Substitutions in a minibinder against bacterial adenylylsulfate kinase

A protein surface that mixes aromatic rings with charges of both signs sets a binder two tasks at once. It must cover the rings, and it must offer partners to the polar groups from which it displaces water. A site on bacterial adenylylsulfate kinase posed this problem for a helical minibinder of 81 residues. All structures and binding effects described here were computed rather than measured.

Target sequence: MKIILIMGLPGSGKTTLANEIAPLLNAKRLNADEVRKEANDWDFSKEGRTRQASRMADFAKKLKDDGNYVVADFVCPTPEARNLFPADYIVWVNTIKEGRFDDTNKMFVKPEKFDCQVTTQDAKHWAPIIIKEIK

Starting binder sequence: SFREILEMADRLTSSAYARREIKRMLRRLREKAEEIGTSQIALDREINIVFDEIQRRYGRLVSARNINKLKFALMMHYLPD

Predicted starting complex, target first:
Amino acid sequence: MKIILIMGLPGSGKTTLANEIAPLLNAKRLNADEVRKEANDWDFSKEGRTRQASRMADFAKKLKDDGNYVVADFVCPTPEARNLFPADYIVWVNTIKEGRFDDTNKMFVKPEKFDCQVTTQDAKHWAPIIIKEIK
Amino acid sequence: SFREILEMADRLTSSAYARREIKRMLRRLREKAEEIGTSQIALDREINIVFDEIQRRYGRLVSARNINKLKFALMMHYLPD
Repeated sequence: MKIILIMGLPGSGKTTLANEIAPLLNAKRLNADEVRKEANDWDFSKEGRTRQASRMADFAKKLKDDGNYVVADFVCPTPEARNLFPADYIVWVNTIKEGRFDDTNKMFVKPEKFDCQVTTQDAKHWAPIIIKEIK
Repeated sequence: SFREILEMADRLTSSAYARREIKRMLRRLREKAEEIGTSQIALDREINIVFDEIQRRYGRLVSARNINKLKFALMMHYLPD
């Protein structure tokens, strides 16, 4: 069982790709906006995003320990956030140069470690490629 | 859409005064969001300020659950991540 991180700027297509991948693995879906809703924590600063990475990590670890594949999608913009999230496979959705929010664009550090770089907004193309590498 | 958010506000309470005032606050928030522009942090703060005030003023007329549903819809409209 593996934890798959789908990360990238807002508006890059993370959620669409996650929704294509998850059924093919029979995976548990972990969506960051839903996790923020439950925590009522919408702080998008570095500190807030670190707390979000910790919450996402706690949920993902539990789901994996329960015997599931996990597909988690969130921005995960900094090395600090990435170090907290226990990904077994990292998808970097690099389909846009800038997202809608200047402060998030400035905060986002390109990942040096990733297993797949998605360069087009074509989830049906990418999902089988990613699945073949995970299984 | 913002129109759907205003429709949610119309269903929050039987008080016509409270519905009108909440919609006025939401329209002012829309204007402020346009001024703020591209700061995700500033947009989040403004939405929280407005909803704290809605809860404080109208929390006896509108359940916390329904206020939070409206807040979530606004967060998803402006701040999907």

The target presented the aromatic loop residues W42, F44 and F101 among charged residues such as D33, K37, R49 and D103. The binder met them with helices 3 and 4, the loop before helix 3 and its C-terminal tail. Each round made one substitution in the current lead, meaning the best binder so far.

Round 1 tested L79W in the binder's tail, where leucine lay against target F44 and F101. The variant was predicted to bind worse than the start. Tryptophan kept the contact with F44 but not F101, and nearby binder D81 lost its contacts with target D33 and F44. The large ring probably displaced the tail.

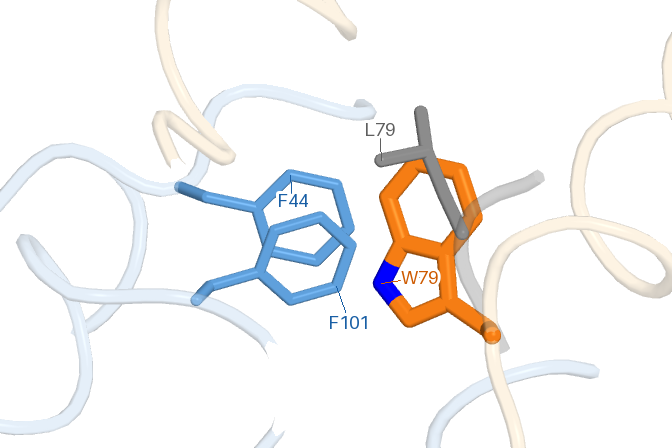
L79W beside target F44 and F101, with the old side chain in gray, the new one in orange and target residues in blue. Dashes in these pictures mark polar contacts in a single prediction; the text goes by what most predictions agree on, which may be fewer bonds.

In round 2, M76L replaced a helix 4 methionine that rested against target D33. Computed binding went down, and the start remained the current lead. Leucine still reached D33, but binder D81 gained a salt bridge to target R36 and lost a backbone hydrogen bond with target K14. A branched side chain may have fitted less easily than flexible methionine.

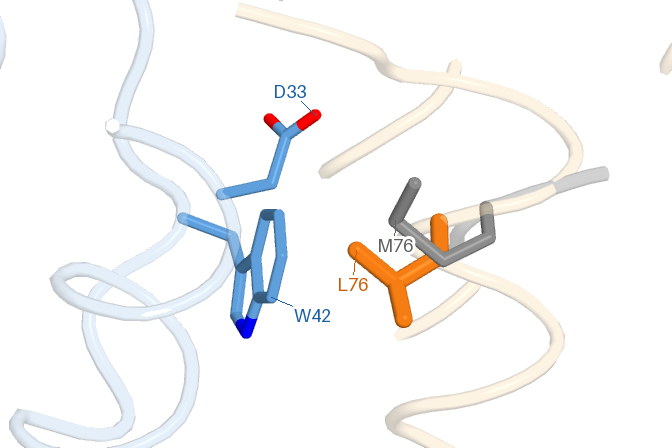
M76L with target D33 and W42.

Round 3 reversed a charge on helix 4 with K69D, at a lysine that had no steady contact with the target. The variant scored far above the start and became the current lead. Aspartate formed a salt bridge with target K37, while binder N68 and D44 gained hydrogen bonds to the target backbone at K37 and F44, respectively. Replacing a likely repulsion between lysines with an attraction seems to have seated the neighbouring residues better as well.

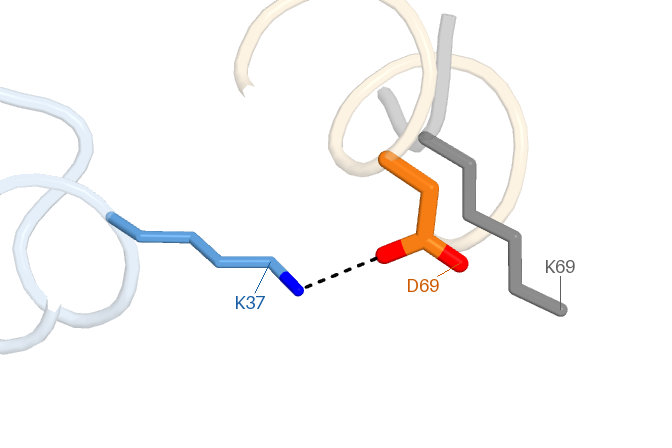
K69D with target K37.

Round 4 made M75W on helix 4, where methionine leaned on target W42. The modelled interaction got much weaker. Tryptophan touched both W42 and target F44, but the hydrogen bonds from binder D44 and N68 to the target backbone disappeared. Its bulk may have held the two surfaces apart, a cost that can outweigh an added aromatic contact.

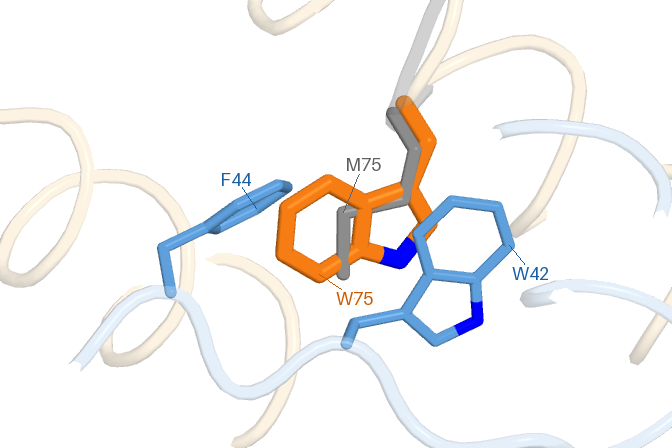
M75W with target W42 and F44.

The substitution in round 5 was N68R, at the helix 4 asparagine that hydrogen-bonded to the backbone of target K37. By the score, it was inferior to the current lead. Arginine lay against K37 without making that bond, and binder T38 lost its packing against target D102. Simple contact, especially between two positive residues, was apparently a poor exchange for a well-placed amide.

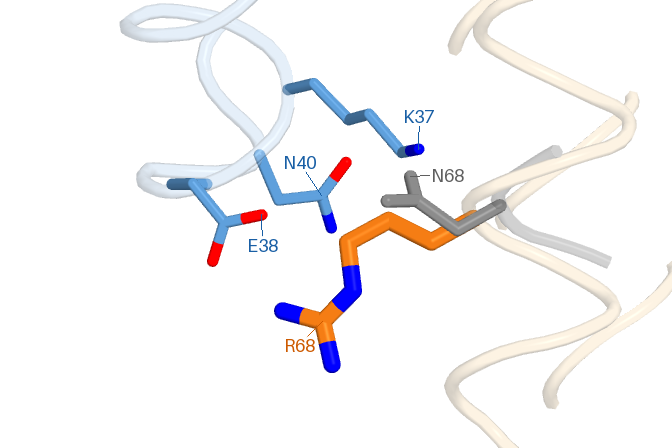
N68R with target K37, E38 and N40.

Round 6 introduced K71I on helix 4. The lysine had donated a hydrogen bond to target N40 and lain alongside target W42. This variant was predicted to bind far worse. Isoleucine only grazed W42, the bond to N40 was gone, and binder N68 lost its backbone partner too. Lysine probably suited the position because it combines a long hydrocarbon stem for the ring with a polar tip for the asparagine.

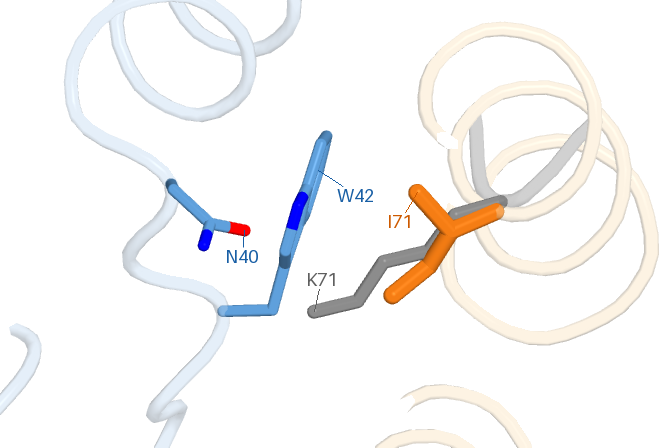
K71I with target N40 and W42.

In round 7, P80K changed a tail proline that had only slight contact with target P10 and D33. The result scored below the current lead. The new residue made a backbone hydrogen bond with target R100, so the contacts did not explain the decline. One possibility is that the rigid proline had helped to hold the tail in shape.

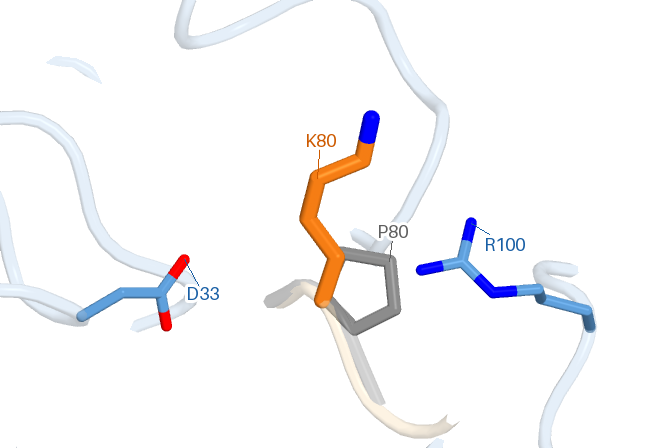
P80K with target D33 and R100.

Round 8 examined Q40F on helix 3. Glutamine sat against target F44 and F101, hydrogen-bonded to target R49 and T104, and shared a backbone hydrogen bond with target D103. Computed binding went down sharply. Phenylalanine preserved the aromatic contacts and the backbone bond but could not bond to R49 or T104. Leaving those polar groups without their partner was the likely cost.

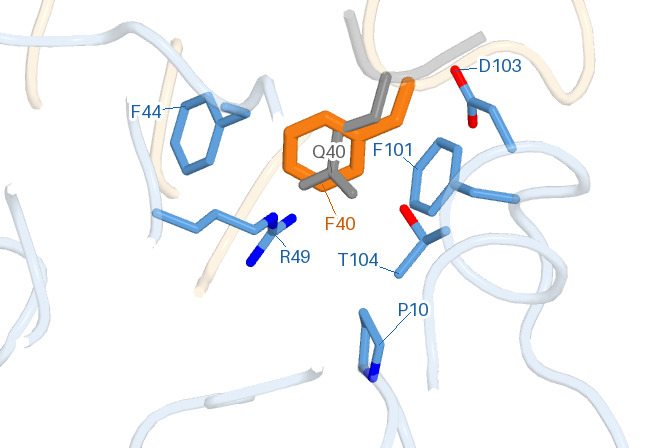
Q40F with target P10, F44, R49, F101, D103 and T104.

Round 9 placed G37Q in the loop before helix 3, where glycine made no lasting target contact. The variant was far inferior by the score. Glutamine merely brushed target R100 and F101, and binder D44 lost both its packing and its hydrogen bond with target F44. Glycine permits backbone angles that other residues resist, and the loop may have needed them to position the helix.

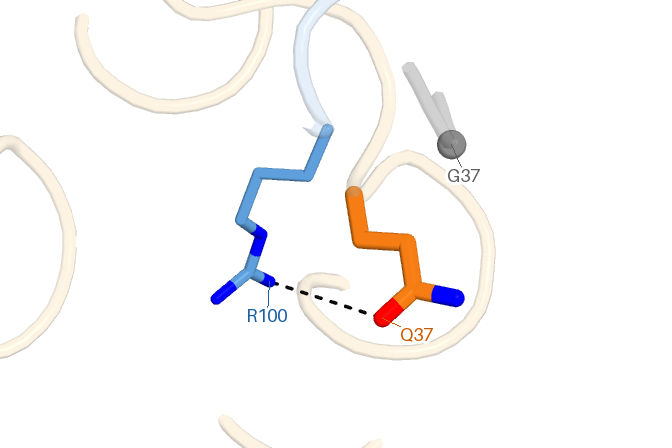
G37Q with target R100.

Round 10 tried L79A, at the tail leucine that contacted target F44 and F101. The modelled interaction got stronger, making K69D/L79A the current lead. Alanine touched the two rings only lightly, and binder L43 came to rest against F101, although binder D44 lost its hydrogen bond to the F44 backbone. Taken with the tryptophan result, this suggested a crowded position where a smaller side chain let other residues settle.

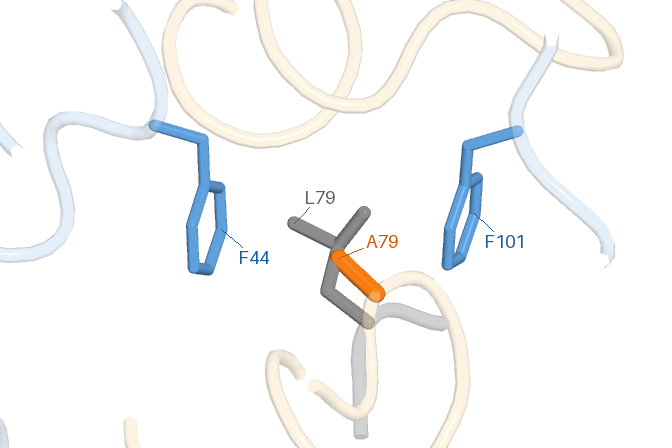
L79A with target F44 and F101.

Round 11 repeated Q40F in this new background, where glutamine still touched target F44 and F101 and bonded to R49, D103 and T104. It scored far below the current lead. The bonds to R49 and T104 again vanished, binder S39 lost its bond to D103, and binder I41 came away from target F44 and S45. The same result in two backgrounds strengthened the inference that the amide mattered.

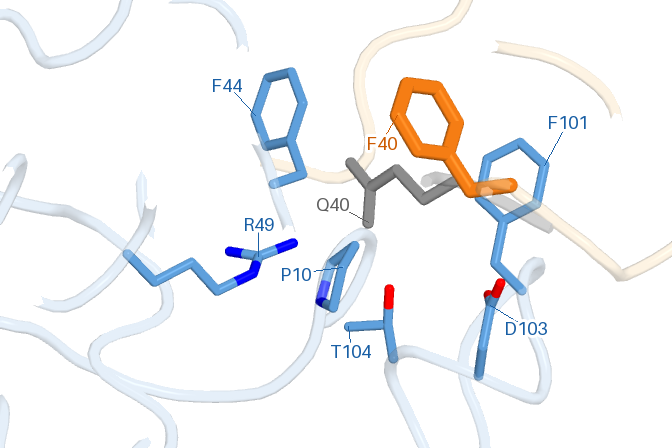
Q40F in round 11, with target P10, F44, R49, F101, D103 and T104.

In round 12, N68D put a carboxylate in place of the amide that bonded to the backbone of target K37. The variant was predicted to bind worse. Aspartate hardly reached K37, and the hydrogen bond was lost. Asparagine can donate a hydrogen bond to a backbone carbonyl and ionized aspartate cannot. Since arginine had also lost this bond, a donor of suitable length seemed more useful here than either charge.

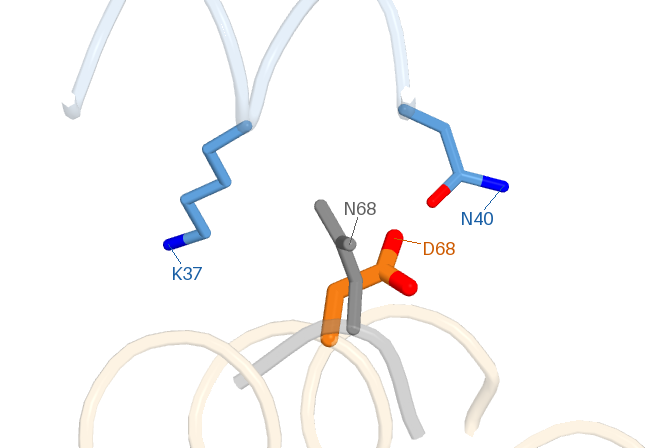
N68D with target K37 and N40.

Round 13 made I41F on helix 3, where isoleucine nestled against target F44, S45 and D103. The modelled interaction became much weaker. Phenylalanine retained a backbone hydrogen bond with D103 but packed only against S45, and binder D81 lost its backbone bond with target K14. The flat ring probably matched this space less well than a compact aliphatic group.

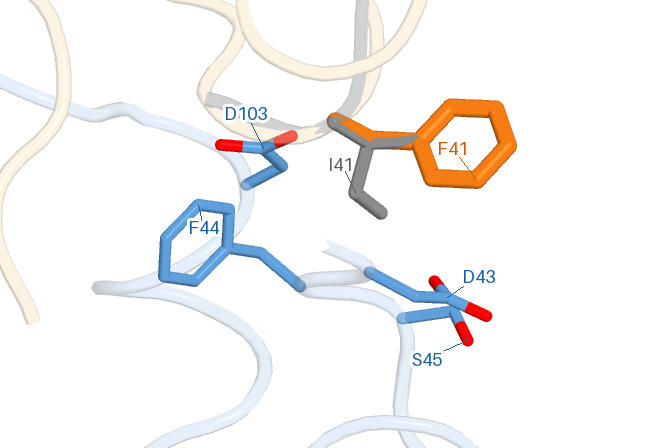
I41F with target D43, F44, S45 and D103.

Round 14 tested M76K, at a methionine that by then touched both D33 and W42 of the target. Computed binding went down. Lysine formed a salt bridge with D33 but gave up W42, as did binder D44. The new ion pair may not have repaid the lost packing and the cost of removing water from a charge. As with leucine, reaching D33 was not enough to replace methionine.

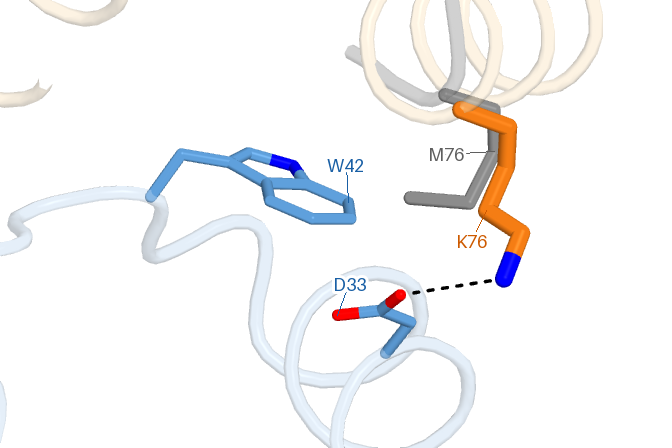
M76K with target D33 and W42.

In round 15, T38S removed a methyl group in the loop before helix 3. Threonine had held target D102 through packing, a side-chain hydrogen bond and a bond between the two backbones. The variant scored about level with the current lead and was not carried forward. Serine kept all these interactions, which suggested that the methyl group contributed little.

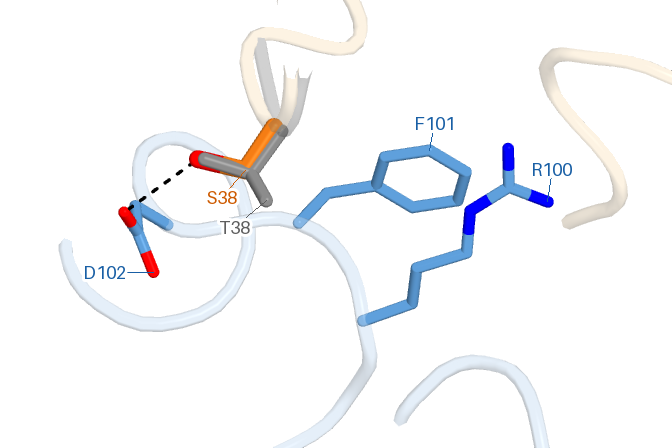
T38S with target R100, F101 and D102.

Round 16 changed the binder's C-terminal residue with D81W. Although close to the like charge of target D33, aspartate formed a salt bridge with target R49, shared a backbone hydrogen bond with target K14, and touched target F44 and V75. The variant was predicted to bind much worse. Tryptophan made only glancing contact with target P10, G11, K14, T15 and D33. The small acid had probably anchored the tail in a space that the indole could not use.

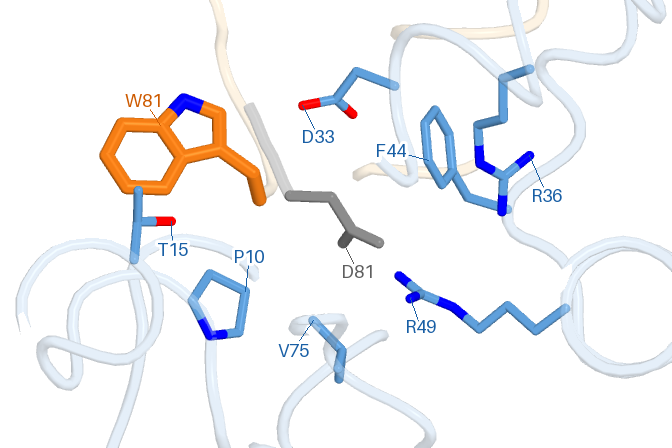
D81W with target P10, T15, D33, R36, F44, R49 and V75.

Round 17 introduced D44G on helix 3, where aspartate pressed against target W42 and F44 and lay near the negative charge of target D43. The variant was superior by the score and became the current lead. Glycine scarcely touched the rings, but binder N48 gained a hydrogen bond to the W42 backbone and binder D81 added a salt bridge with target R36. Relief of charge repulsion, perhaps with a closer approach of the helix, apparently outweighed glycine's usual cost to helix stability.

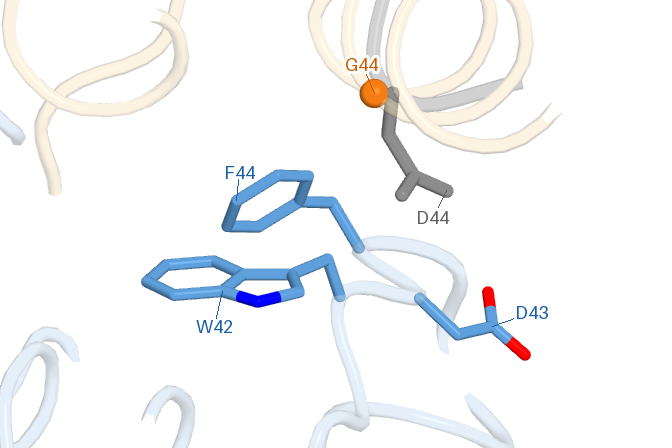
D44G with target W42, D43 and F44.

The best design overall was therefore D44G/K69D/L79A. It scored far above the start, and its interface was predicted with confidence.

Final binder sequence: SFREILEMADRLTSSAYARREIKRMLRRLREKAEEIGTSQIALGREINIVFDEIQRRYGRLVSARNINDLKFALMMHYAPD

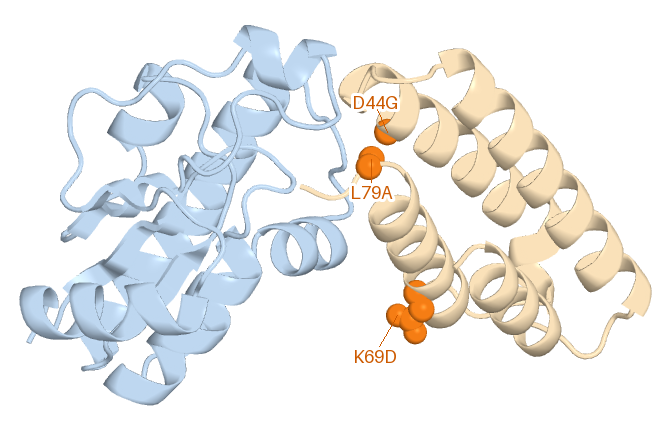
The whole final complex, with the target in pale blue, the binder in pale orange and the substituted positions of D44G/K69D/L79A as orange spheres.

Against this target, the predictions favored a binder with specific polar partners around its nonpolar contacts. Acids at binder positions 69 and 81 paired with target K37 and with target R36 and R49, respectively. Glutamine at 40 bonded to target R49 and T104, asparagine at 68 to the target backbone, and lysine at 71 to target N40. Either threonine or serine at 38 served target D102. Binder I41 supplied compact packing against target F44, while binder M75 and M76 covered target W42 together with F72, which was never varied.

The predictions also favored small residues at binder positions 37, 44 and 79, and proline over lysine at 80. They argued against like charges facing target K37 or D43, against trading an established hydrogen bond for mere contact, and against large aromatic side chains at binder positions 40, 41, 75, 79 and 81, even with the target's own rings close by.